The target is the ribosomal silencing factor RsfS from Actinomycetota: MKSQWIELALQAINDKLGEETSVVDVGDVIGITDHFVITCGRNTRQVRAIVEEIEDAIKKGTGPSPRRIEGLTDFKWVLMDYGDFVVHVFDLKEHEHYQLDKLWSDAPTEKIV

The starting binder is an antibody Fv: VH: QVQLVQSGAEVKKPGASVKVSCKASGYGSTGAPIHWVRQAPGQGLEWMGYINSGRGTTKYNEKFKGKATMTSDTSASTAYMELSSLRSDDTAVYYCARLGLYPTLVLDYWGQGTTVTVSS VL: DIVMTQSPSTLSASVGDRVTITCKASQSIRPWLAWYQQKPGKAPKLLISDASRLQSGVPSRFSGSGSGTEFTLTISSLQPDDFATYFCQQQEYFIFTFGQGTKLEIK

The site on RsfS includes a hydrophobic stretch (Val29, Ile30, Ile32), nearby acids (Asp25, Asp28, Asp34, Asp84), strands bearing Glu70 and Trp77, and a largely helical segment from His97 to Trp104. Antibody residues are marked heavy-chain or light-chain and numbered sequentially along each chain; unmarked residues belong to the target.

Every structure and outcome here comes from computational prediction, not from an assay. Each candidate is built on and compared with the template, the best design so far.

## Candidate 1

Heavy-chain Ala32 grazes Ile30 and Gly31, while light-chain Trp32 hydrogen-bonds to the Tyr98 backbone and rests on Gln99, Lys102 and Leu103. What follows from heavy-chain Ala32His with light-chain Trp32Val?

Predicted affinity decreases, and no reliable binding pose emerges. Losing the large indole ring is a plausible cause, though either mutation could be responsible.

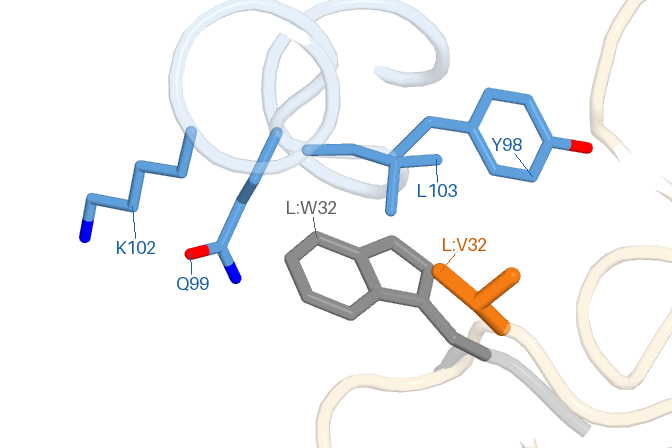
Light-chain Trp32Val overlaid on the template's pose near Tyr98 and Leu103, with the old side chain gray, the new orange and target residues blue. The close-ups each come from a single predicted structure, whose polar contacts are dashed; some don't hold up in repeat predictions, and the text doesn't count them.

## Candidate 2

Heavy-chain Gly100 brushes Ile30 and Ile32, heavy-chain Tyr102 hydrogen-bonds to Glu70, and heavy-chain Tyr109 has no consistent partner. How do heavy-chain Gly100Leu, Tyr102Arg and Tyr109Phe fare together?

They underperform in silico. The antibody cannot be placed with confidence, so contacts offer no explanation.

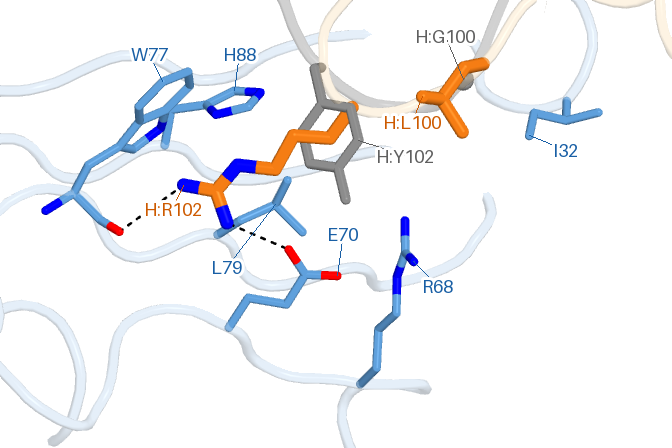
Heavy-chain Tyr102Arg and Gly100Leu with Ile32, Glu70 and Leu79.

## Candidate 3

Heavy-chain Gly31 makes no lasting contact, and heavy-chain Leu99 lies against Val29 and Ile30. What do heavy-chain Gly31Arg and Leu99Ile do?

The modelled interface improves, and both mutations enter the template. The arginine forms salt bridges with Asp34 and Asp84, hydrogen-bonds to the Gly31 backbone and touches Ile32. The isoleucine only skims Val29, so the likelier source of the gain is positive charge placed between two acids.

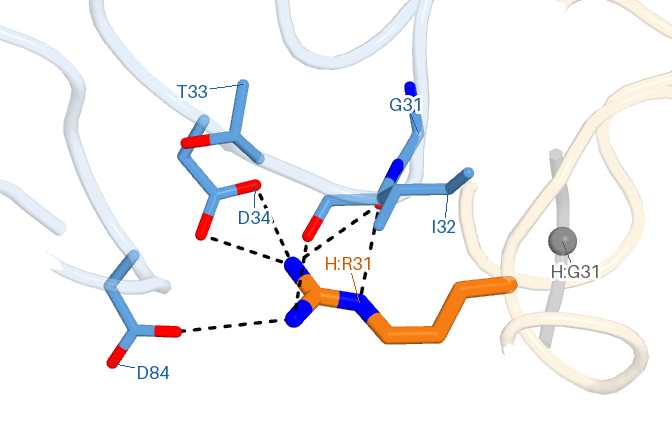
Heavy-chain Gly31Arg with Ile32, Asp34 and Asp84.

## Candidate 4

Heavy-chain Tyr27 grazes Ile32 and Arg67, heavy-chain Pro33 covers Val29 and Ile30, and heavy-chain Leu105 meets Trp104. What about heavy-chain Tyr27Trp, Pro33Lys and Leu105Ile?

The set is predicted to be neutral and is not kept. The lysine hydrogen-bonds to the backbones of Asp28 and Val29, the tryptophan meets Ile32, and the isoleucine adds Val29. Hydrogen bonds lost from heavy-chain Arg31 and heavy-chain Tyr50 may offset these gains.

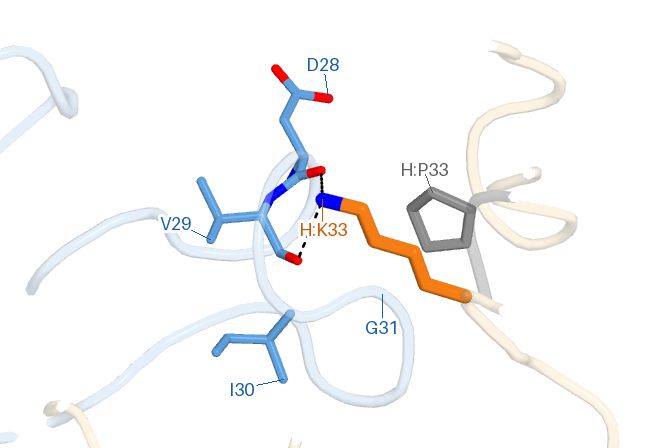
Heavy-chain Pro33Lys with Asp28, Val29 and Ile30.

## Candidate 5

Light-chain Arg30 hydrogen-bonds to Gln99, and light-chain Trp32 nestles among Tyr98, Leu100 and Leu103. How does the interface respond to light-chain Arg30Tyr and Trp32Tyr?

Predicted affinity hardly moves, and the template stays. The Gln99 bond disappears, but light-chain Tyr32 preserves the bond to the Tyr98 backbone and the Leu103 contact. Another aromatic hydrogen-bond donor apparently serves here.

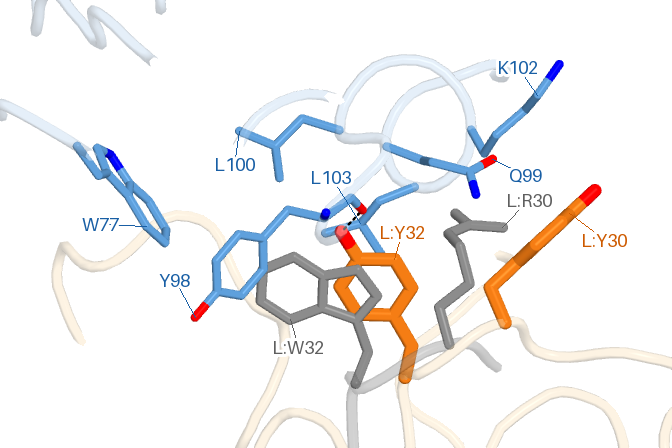
Light-chain Trp32Tyr and Arg30Tyr with Tyr98, Gln99 and Leu103.

## Candidate 6

Light-chain Trp32 donates that bond to Tyr98, whereas heavy-chain Arg98 scarcely reaches Ile32. What happens with light-chain Trp32Phe and heavy-chain Arg98Met?

The modelled interface deteriorates sharply. Phenylalanine still touches Tyr98 and Leu103 but has no donor, which suggests that the bond matters. The methionine contacts as little as the arginine did, although it could affect the loop's shape.

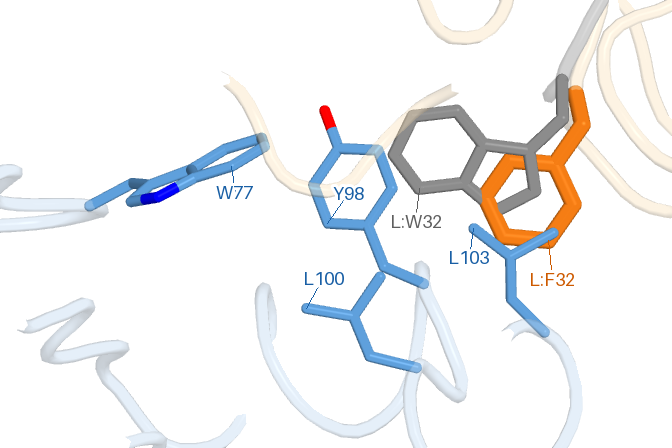
Light-chain Trp32Phe with Tyr98, Leu100 and Leu103.

## Candidate 7

With heavy-chain Pro33 on Val29 and Ile30, and heavy-chain Leu101 on Ile32 and Thr33, where do heavy-chain Pro33Leu and Leu101Val lead?

This candidate is expected to be a weaker binder. The leucine keeps proline's partners, and the valine reaches Ile32, Leu79 and Val86, with its backbone bonding to His88. However, heavy-chain Tyr50 and heavy-chain Thr57 both lose hydrogen bonds to Asp28, which may outweigh the new packing.

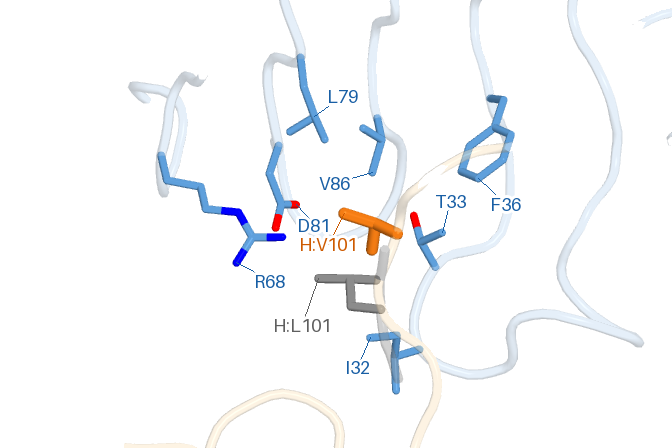
Heavy-chain Leu101Val with Ile32, Leu79 and Val86.

## Candidate 8

What if heavy-chain Pro33Tyr puts an aromatic ring over Val29 and Ile30, while light-chain Arg30Asn shortens the partner of Gln99?

The pair is predicted to be deleterious. The tyrosine adds Gly31 and a bond to the Asp28 backbone, while the asparagine only brushes Gln99. The pose shifts, and heavy-chain Tyr50 and heavy-chain Asn52 lose hydrogen bonds around Asp28, perhaps because the ring needs more room.

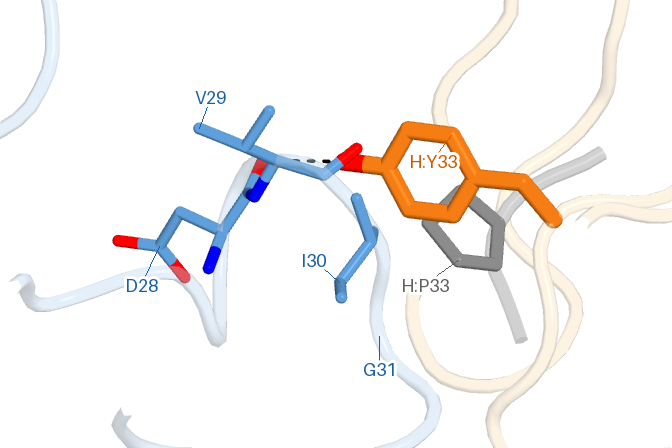
Heavy-chain Pro33Tyr with Asp28 through Gly31.

## Candidate 9

Heavy-chain Tyr50 hydrogen-bonds to Asp28, heavy-chain Arg55 pairs with Asp25 and Asp34, and light-chain Arg30 holds Gln99. What comes of heavy-chain Tyr50Trp and Arg55Tyr with light-chain Arg30Lys?

Predicted affinity decreases greatly, and the pose becomes uncertain. Removing a positive charge from the acidic patch is a reasonable suspect, but it is not tested alone.

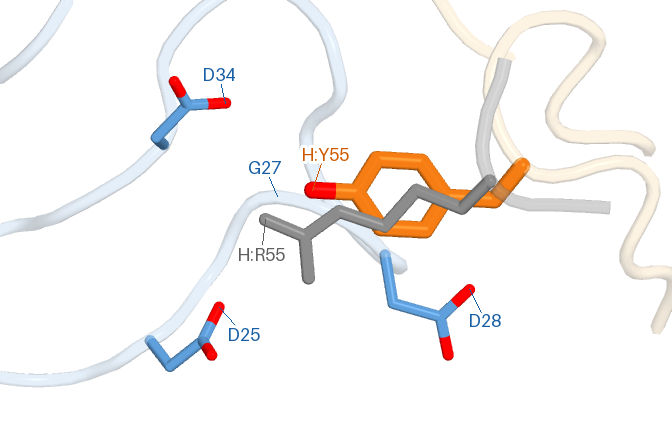
Heavy-chain Arg55Tyr with Asp25, Asp28 and Asp34.

## Candidate 10

Light-chain Glu92 leans on Leu103, and heavy-chain Pro33 still covers Val29 and Ile30. How do heavy-chain Pro33Met and light-chain Glu92Leu perform?

They underperform badly in silico, leaving no dependable pose to interpret. None of the proline's replacements has come with a gain, so its compact, rigid ring may suit this spot.

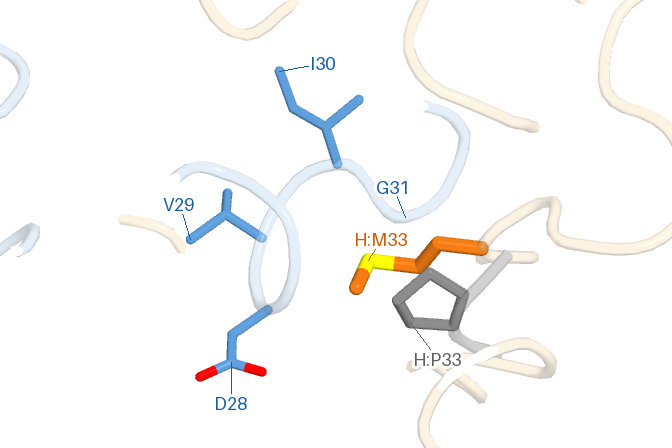
Heavy-chain Pro33Met with Val29 and Ile30.

## Candidate 11

Light-chain Arg30Ser, Pro31Ile and Phe94Tyr replace the partners of Gln99, of Tyr98, and of Trp104 and Asp106, respectively. What is their effect?

The modelled interface is about as good as before, and the template stands. The isoleucine adds His97, while the serine and tyrosine barely reach the target. As in candidate 5, the Gln99 bond looks dispensable.

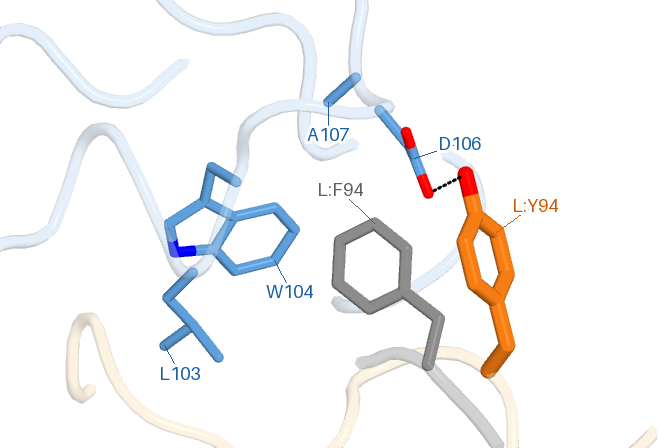
Light-chain Phe94Tyr with Trp104 and Asp106.

## Candidate 12

Heavy-chain Thr57 hydrogen-bonds to Asp28, heavy-chain Leu105 touches Trp104, and light-chain Gln91 skims Leu103. What should we expect of heavy-chain Thr57Asn and Leu105Val with light-chain Gln91Trp?

Predicted affinity increases greatly, and all three mutations join the template. The new tryptophan lies against Leu103 and Trp104, the valine withdraws from Trp104, and the asparagine bonds to the Asp28 backbone. Heavy-chain Arg55 also gains a salt bridge to Asp28. A broad ring probably covers the hydrophobic patch better, with valine perhaps making room, but the contributions cannot be separated.

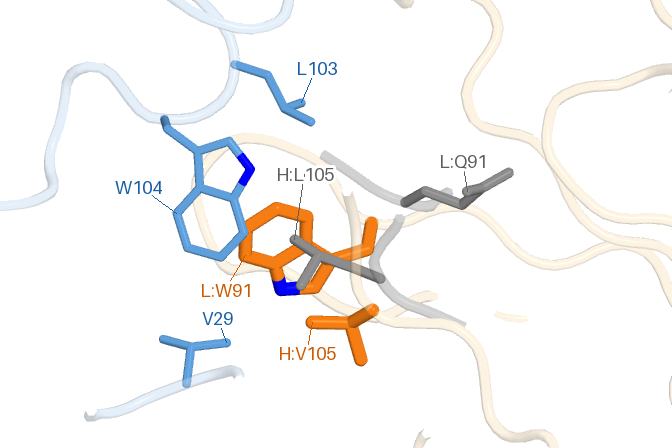
Light-chain Gln91Trp and heavy-chain Leu105Val with Val29, Leu103 and Trp104.

## Candidate 13

In this template, heavy-chain Tyr102 only grazes Ile30 and Phe36, and heavy-chain Val105 brushes Val29. What do heavy-chain Tyr102Arg and Val105Leu bring?

The result is expected to be a much weaker binder. The arginine forms a salt bridge with Glu70 and touches Trp77 and Leu79, and the leucine meets Val29, so their contacts do not explain the decline. Partly burying a charge may be costly, as may losing the bond from heavy-chain Tyr50 to the Asp28 backbone.

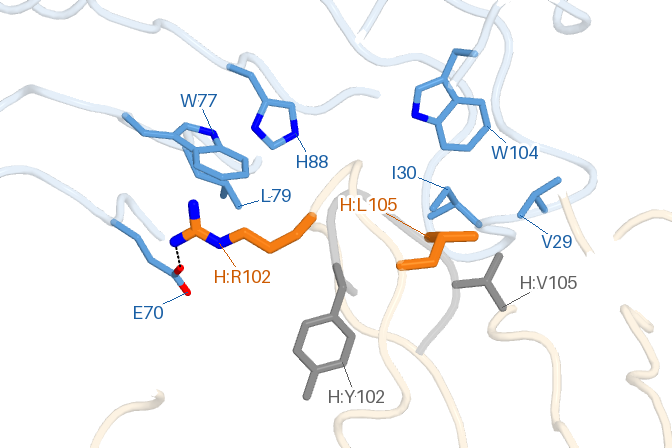
Heavy-chain Tyr102Arg and Val105Leu with Val29, Glu70 and Trp77.

## Candidate 14

Heavy-chain Asn57 bonds to the Asp28 backbone, heavy-chain Ile99 spans Ile30 and Ile32, and heavy-chain Gly100 skims Ile32. How do heavy-chain Asn57Thr, Ile99Val and Gly100Pro compare?

They are predicted to be strongly deleterious. The threonine and heavy-chain Tyr50 both fail to bond to Asp28, the valine retains only Ile30, and the proline contacts little. A looser hold on this stretch is a likely reason, and proline may also strain the loop.

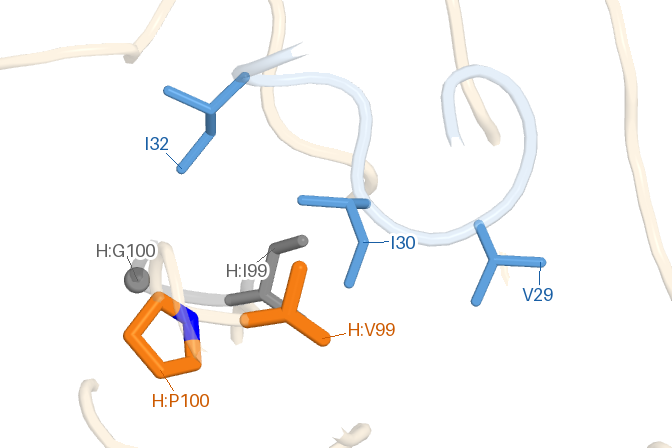
Heavy-chain Ile99Val and Gly100Pro with Val29, Ile30 and Ile32.

## Candidate 15

Heavy-chain Tyr102 sits lightly by Ile30 and Phe36, light-chain Ile29 has no steady partner, and light-chain Glu92 touches Leu103. What results from heavy-chain Tyr102Arg with light-chain Ile29Val and Glu92Leu?

The modelled interface deteriorates. The arginine again pairs with Glu70, but neither new light-chain residue engages the target, and light-chain Arg30 leaves Leu103. Reduced cover of Leu103 may contribute. All three candidates carrying this arginine underperform, which casts suspicion on it without isolating it.

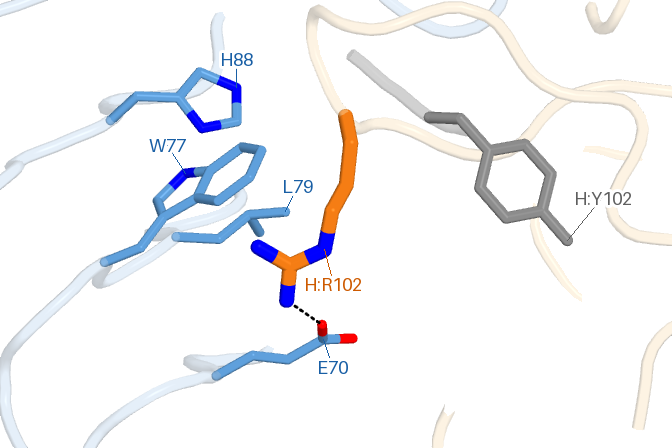
Heavy-chain Tyr102Arg with Glu70, Trp77 and Leu79.

## What the predictions favor

Candidate 12 is the best design and is expected to be a far stronger binder than the start. It carries heavy-chain Gly31Arg, Thr57Asn, Leu99Ile and Leu105Val, plus light-chain Gln91Trp: VH: QVQLVQSGAEVKKPGASVKVSCKASGYGSTRAPIHWVRQAPGQGLEWMGYINSGRGNTKYNEKFKGKATMTSDTSASTAYMELSSLRSDDTAVYYCARIGLYPTVVLDYWGQGTTVTVSS VL: DIVMTQSPSTLSASVGDRVTITCKASQSIRPWLAWYQQKPGKAPKLLISDASRLQSGVPSRFSGSGSGTEFTLTISSLQPDDFATYFCQQWEYFIFTFGQGTKLEIK

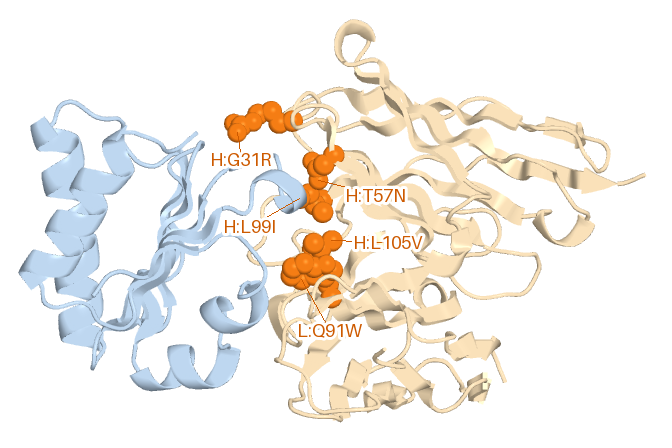
The final complex, with the target pale blue, the binder pale orange and the mutated side chains as orange spheres.

At the acidic patch, the predictions favor arginines at heavy-chain positions 31 and 55, with hydrogen-bonding side chains at heavy-chain positions 50, 52 and 57 holding the backbone around Asp28. Over Ile30 and its neighbors, they favor modest nonpolar residues: heavy-chain Pro33, heavy-chain Ile99 and heavy-chain Leu101. Along the helical segment they favor aromatics, with tryptophan at light-chain position 91 against Leu103 and Trp104, and a ring at light-chain position 32 that can donate a hydrogen bond to the Tyr98 backbone.

They argue against removing that donor or the charge at heavy-chain position 55, putting large uncharged residues at heavy-chain position 33, and replacing heavy-chain Gly100. Heavy-chain Tyr102Arg and light-chain Glu92Leu also look best avoided. Because the mutations come in groups, each of these preferences remains an inference.